The surface covered by this 64-residue minibinder lay mainly along an exposed strand near the C-terminus of its target, a GNAT-family acetyltransferase from Ruminiclostridium cellobioparum, and extended to the neighboring N-terminal strand.

Target sequence: MFEYYTDYNVLRKDFVPENKAGYFDIQLLTQDSAAIYMELHNEAFLSVPLSVLIDEGEMDRILADPNTDAGLFVKDGMIYGTFEIQYGDIPEISAFSISGSRQGQGYGKLALKTIEQYLESRGYNSVELSVAGRNKRACSLYSDCGYALKKHVSTWYTATK

Starting binder sequence: FEEGHYTLIPKGYTIDEIEEIAREFFKRHPEVEELNVVVEAGDVEKIEKRLRRLKKKVKVFLSQ

All structures and binding effects described here were computed, and only experiments could confirm them.

The binder's first strand paired with target residues Val153 to Ala159 through backbone hydrogen bonds. The following loop and the beginning of the first helix met target Lys161, while the rest of that helix lay against target Phe2 and Tyr157. Each step made two edits to the reference, the best design up to that point, which was initially the starting binder.

The first step was G4T/E17D. Binder Gly4 formed backbone hydrogen bonds with target Val153 and Thr155, and helical Glu17 formed a salt bridge with target Lys161. The pair was predicted to destabilize the complex. Thr4 touched target Ser154 but lost the bond to Val153, and Asp17 only grazed the lysine, perhaps because it was one carbon too short. Binder Phe1 and Glu3 also lost their contacts, suggesting that the branched threonine disturbed the start of the strand.

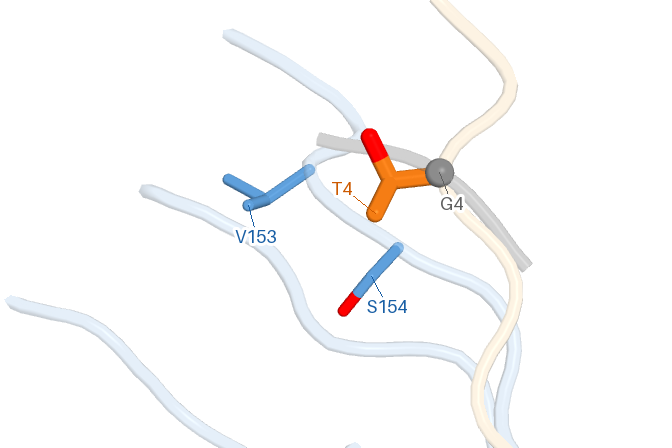
G4T is shown near target Val153 and Ser154, with the old side chain in gray, the new one in orange and target residues in blue. Each close-up shows one of several predicted models, with close polar atoms joined by dashes; the text goes by what most predictions agree on, which may be fewer bonds.

F1Y/E17R changed the binder's terminal Phe1, which rested against target Trp156, along with Glu17, the partner of target Lys161. Strong destabilization was predicted, and the binder could not be placed reliably. Arginine would have put a positive charge beside the lysine, a plausible cause, although the added tyrosine hydroxyl could not be excluded.

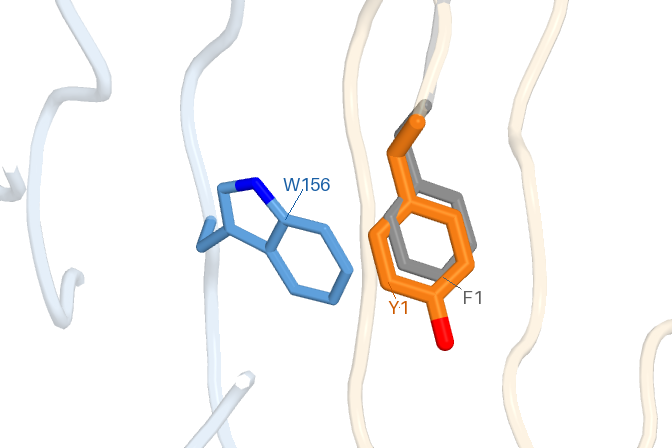
F1Y is shown beside target Trp156.

In E2M/F25M, binder Glu2 had only brushed target Val153 and Ser154, whereas helical Phe25 lay against target Phe2 and Tyr157. This variant was predicted to destabilize the complex severely and had no well-defined binding mode. A flexible methionine may have been a poor substitute for a flat ring among aromatic neighbors.

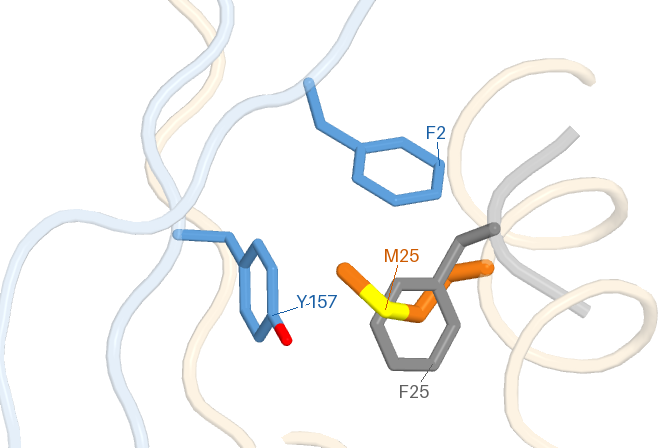
F25M is shown with target Phe2 and Tyr157.

E3L/Y13H altered two binder loops. Glu3 made a salt bridge with target Lys151, while Tyr13 covered target Ala159 and Lys161 and hydrogen-bonded to the backbone of Thr160 and Lys161. The edits were predicted to be highly destabilizing, leaving the binder's position uncertain. Leucine could not pair with a charge, and histidine probably lacked the reach of tyrosine, but their effects could not be separated.

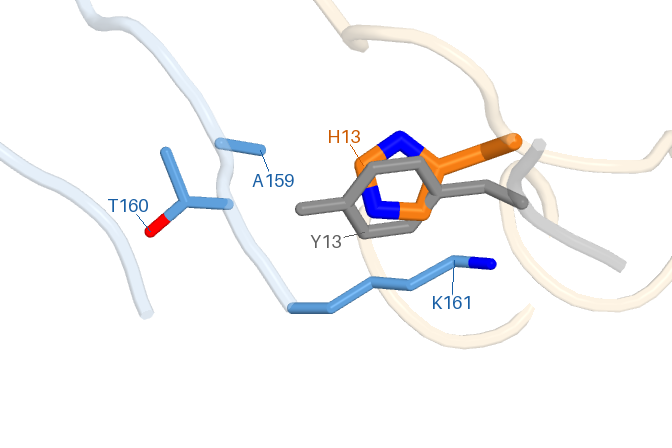
Y13H is shown with target Ala159, Thr160 and Lys161.

G4Y/Q64W introduced large rings at binder Gly4, paired with target Val153 and Thr155, and at terminal Gln64, which lightly touched target Val52 and Leu53. A large loss of stability was predicted, with no dependable arrangement of the two chains. As with threonine earlier, a side chain at position 4 may have hindered strand pairing, though the tryptophan could also have interfered.

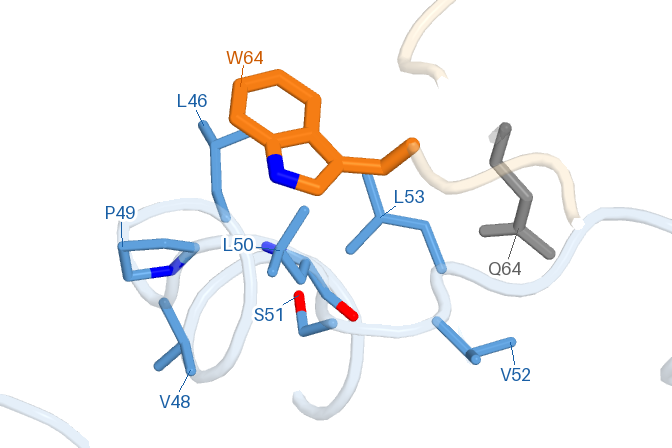
Q64W is shown near target Leu46 and the stretch from Val48 to Leu53.

The next step, F1P/R23K, replaced the binder ring on target Trp156 and a helical arginine with no persistent target contact. Predicted stability was essentially unchanged. Pro1 lay against target Tyr8 instead, and Lys23 made no lasting contact either. The Phe1 ring thus appeared dispensable, which pointed toward Arg17 as the larger problem in F1Y/E17R. The reference stayed as it was.

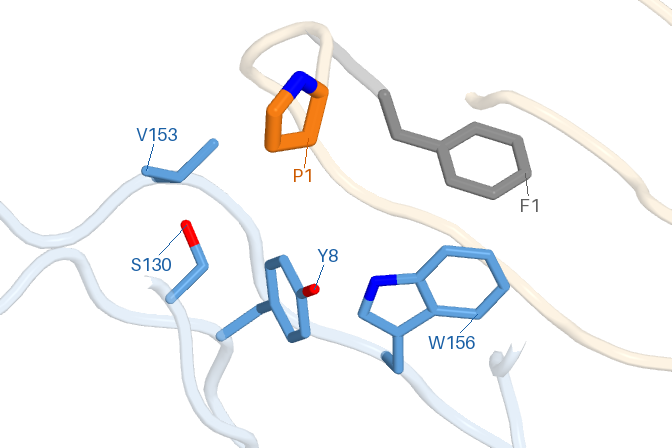
F1P is shown among target Tyr8, Ser130, Val153 and Trp156.

H5Y/L8Q fell within the binder's pairing strand. His5 skimmed target Thr155 and Tyr157, while Leu8 touched target Thr158 and made backbone hydrogen bonds with Tyr157 and Ala159. Together the edits were predicted to stabilize the complex, and the variant became the reference. Binder Tyr5 now rested on target Thr155. Gln8 kept the old contacts and also reached target Tyr5 and Trp156. The larger ring and the longer, unbranched amide probably covered more surface without disturbing the pairing, although neither was tried alone.

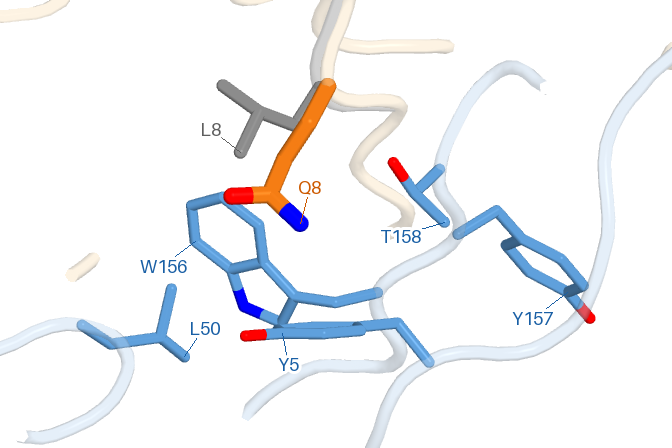
L8Q is shown with target Tyr5, Leu50, Trp156, Tyr157 and Thr158.

Y6E/F25Y changed two binder aromatics. Tyr6 lay over target Ser154 and Trp156, with backbone bonds to Thr155 and Tyr157, and Phe25 contacted target Phe2 and Tyr157. The combination was predicted to destabilize the complex greatly, and no trustworthy placement emerged. Glutamate would have replaced ring packing with a charge in the middle of the paired strand, while the extra hydroxyl at position 25 may have fitted poorly among the target's rings.

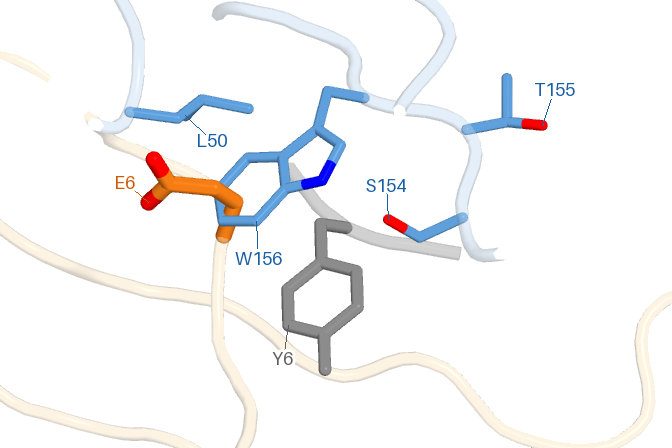
Y6E is shown superimposed on the reference, with target Leu50, Ser154, Thr155 and Trp156.

E17Q/F25Q put amides in place of the binder's partner for target Lys161 and its ring against target Phe2 and Tyr157. Here the predicted destabilization was large. The binder adopted a different position, in which Gln17 had no regular contact and Gln25 touched and hydrogen-bonded to target Trp156. Losing both a charge pair and nonpolar packing probably left the helix poorly anchored.

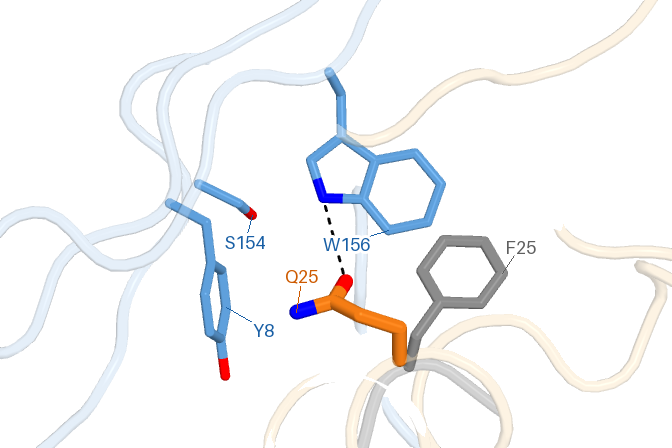
F25Q is shown with the two binders superimposed, near target Tyr8, Ser154 and Trp156.

F25Q/H29K again removed the binder ring from target Phe2 and Tyr157, this time along with loop residue His29, which only grazed the same pair in the reference. The complex was predicted to be destabilized. The binder again docked differently, with Gln25 against target Trp156 and hydrogen-bonded to Ser154, and Lys29 just reaching target Leu50. Since Glu17 was intact, the recurring rearrangement suggested that Phe25 helped set the binder's orientation.

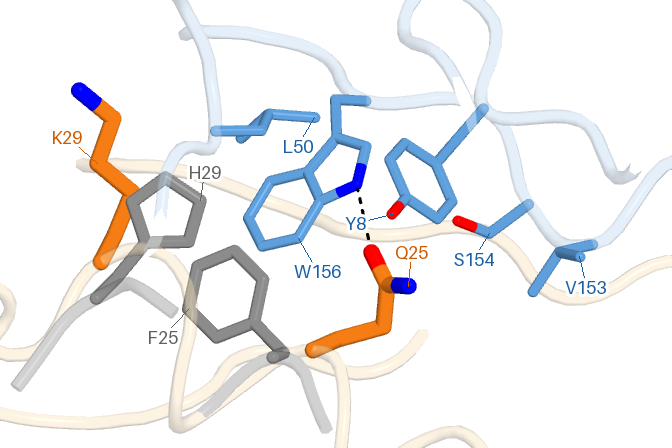
F25Q/H29K is shown with the two binders superimposed, near target Tyr8, Leu50, Val153, Ser154 and Trp156.

E17V/R28N edited both ends of the binder helix. Glu17 paired with target Lys161, and Arg28 lay against target Phe2 and hydrogen-bonded to its backbone. These edits were predicted to destabilize the complex sharply. Neither shorter residue maintained a contact. Binder Thr7 gained one with target Phe2, but binder Gly12, Glu24 and Gln8 lost theirs with target Lys161, Phe2 and Tyr5, respectively. The two long, charged side chains may have steadied the contacts around them.

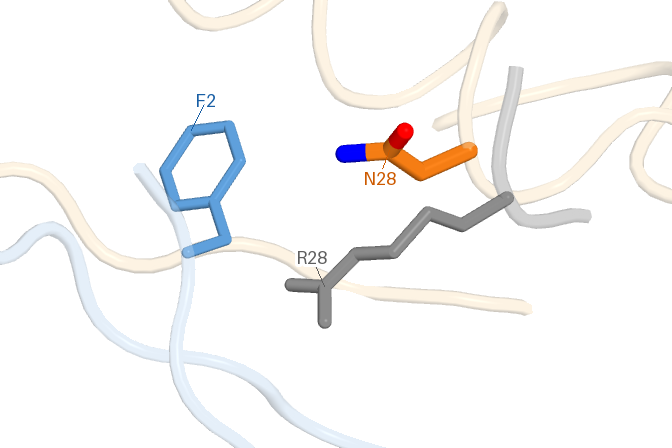
R28N is shown beside target Phe2.

E3Q/Y5L neutralized the binder's partner for target Lys151 and replaced the ring on target Thr155. A major destabilization was predicted. Gln3 touched target Val153 instead of the lysine, while Leu5 contacted Thr155 and Tyr157. Binder Thr7 and Ile9 gained contacts with target Phe2, and Ile9 with Ala159, as Glu24 and Arg28 lost Phe2. This exchange suggested an altered seating of the helix, but the contacts did not fully explain so large an effect.

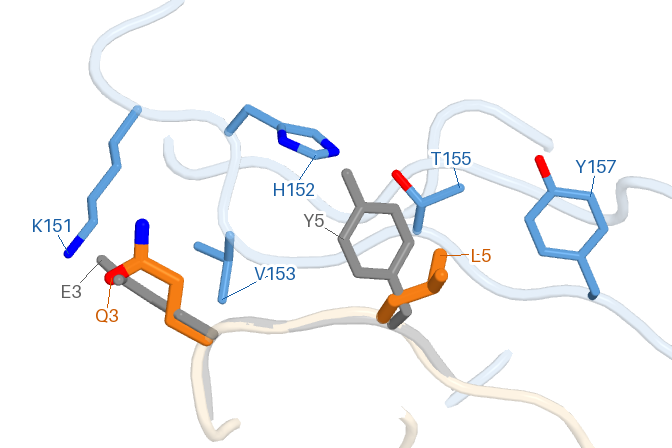
E3Q/Y5L is shown with target Lys151, His152, Val153, Thr155 and Tyr157.

E2D/Y13R shortened binder Glu2, at the fringe of target Val153 and Ser154, and replaced Tyr13, which engaged target Ala159 through Lys161. The result was a strong predicted destabilization. Asp2 remained peripheral, but the binder shifted, Arg13 made only glancing contact, and binder Gly12 lost its backbone bond to Lys161. A flexible, positive side chain probably could not reproduce the fit of the ring and hydroxyl beside that lysine.

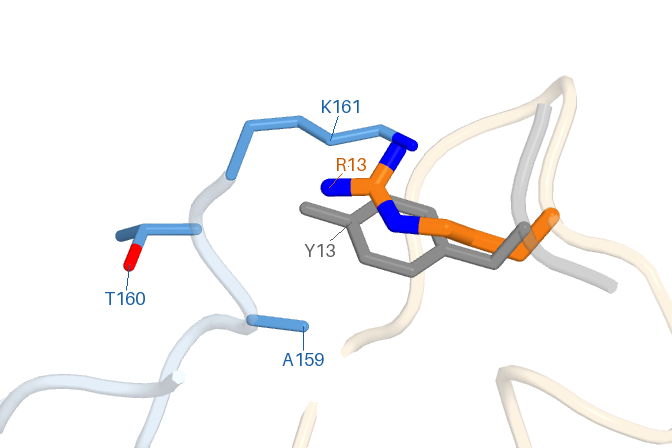
Y13R is shown with target Ala159, Thr160 and Lys161.

E2R/T7I changed two lightly engaged binder residues, Glu2 near target Val153 and Ser154, and strand residue Thr7 near target Tyr157. The pair was predicted to stabilize the complex and was carried forward in the new reference. Arg2 stayed marginal, whereas Ile7 settled against Tyr157. Binder Gln64 also gained packing and a hydrogen bond to the backbone at target Leu53. Isoleucine keeps the strand-favoring branch of threonine while adding nonpolar surface, making it a likely, though unisolated, contributor.

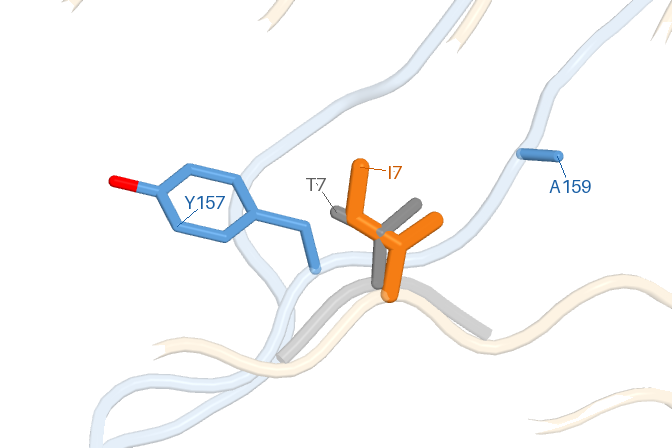
T7I is shown with target Tyr157 and Ala159.

In E3P/I21V, binder Glu3 had bridged to target Lys151, and helical Ile21 had touched target Phe2. The edits were predicted to leave stability about the same and were not kept. Pro3 only brushed target Val153, while Val21 and binder Pro10 contacted target Ala159. Either the Lys151 salt bridge contributed little or the new packing offset it, so its loss alone was an unlikely explanation for the earlier E3L and E3Q outcomes.

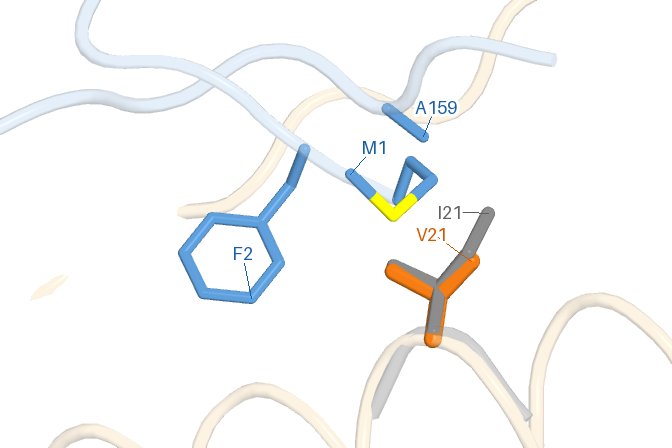
I21V is shown with target Met1, Phe2 and Ala159.

Y13H/R28K altered binder Tyr13, on target Ala159 through Lys161, and Arg28, on target Phe2. The complex was predicted to be greatly destabilized. The binder moved to a different arrangement, with His13 against target Lys151 and Val153, and Lys28 against target Leu50 and Val52. Although both edits preserved a ring or a charge, the original fit may have depended on tyrosine's hydroxyl, arginine's flat guanidinium group, or both.

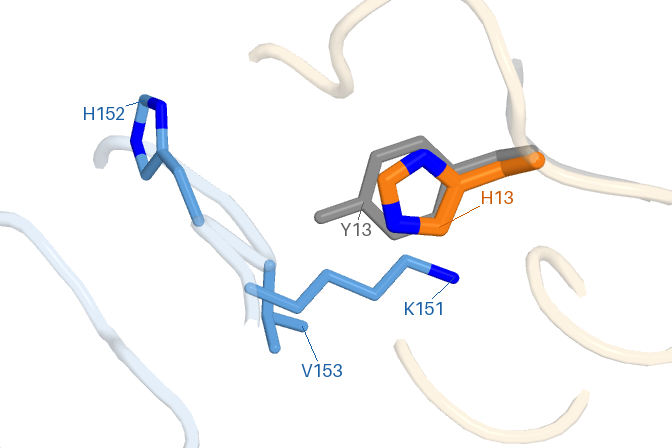
Y13H is shown with the two binders superimposed, near target Lys151, His152 and Val153.

R2Y/E20Q replaced binder Arg2, which skimmed target Val153 and Ser154, and helical Glu20, which had no consistent contact. No appreciable change in stability was predicted, and the reference was retained. Tyr2 was just as peripheral, and Gln20 touched target Met1 without evident benefit. This tolerance suggested that Ile7 had mattered more than Arg2 in E2R/T7I.

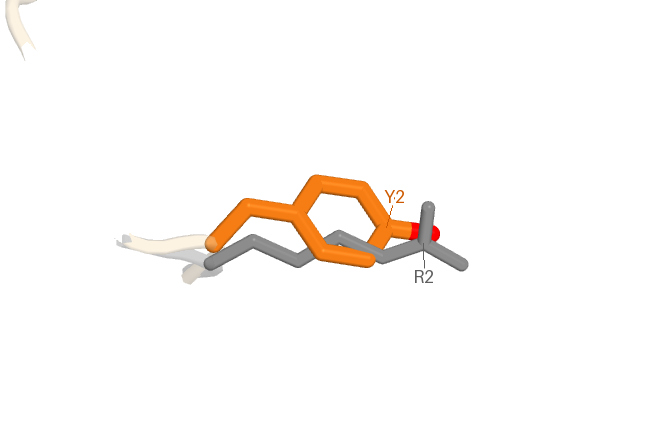
R2Y is shown with no target residue near enough to be drawn.

The best design overall carried E2R/H5Y/T7I/L8Q. Relative to the starting binder, these edits were predicted to stabilize the complex, and the interface was modelled with confidence.

Final binder sequence: FREGYYIQIPKGYTIDEIEEIAREFFKRHPEVEELNVVVEAGDVEKIEKRLRRLKKKVKVFLSQ

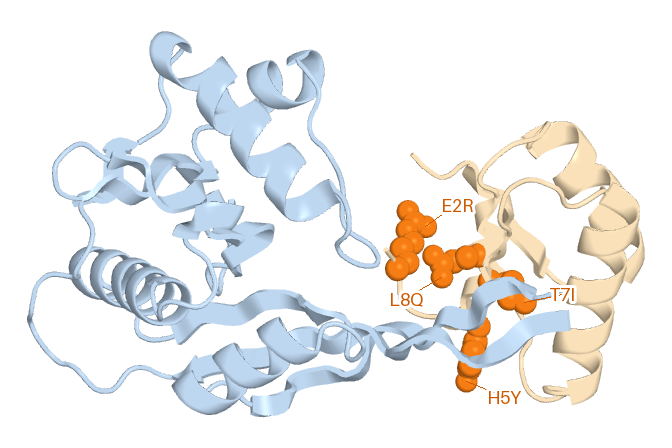
The whole final complex is shown with the target in pale blue, the binder in pale orange and the side chains that differ from the start as orange spheres.

For this target, the predictions favored a binder strand paired with target Val153 through Ala159 and lined with uncharged side chains. That meant glycine at binder position 4, aromatic rings at 5 and 6 over target Thr155 and Trp156, a branched nonpolar residue at 7 against target Tyr157, and glutamine at 8 reaching target Tyr5, Trp156 and Thr158. Around target Lys161, they favored the backbone bond from binder Gly12, tyrosine at 13 and a full-length glutamate at 17. Against target Phe2, they favored phenylalanine at binder position 25 and arginine at 28.

Binder positions 1, 2, 3, 20, 21 and 23 each tolerated at least one replacement. The changes to avoid, according to the predictions, were added bulk at position 4, charge at 6, a positive residue facing target Lys161, and even conservative replacements at 13, 17, 25 or 28. Because the edits came in pairs, these preferences remained inferences, best supported at positions 13, 17 and 25, where every variant tried was predicted to destabilize the complex across several different pairings.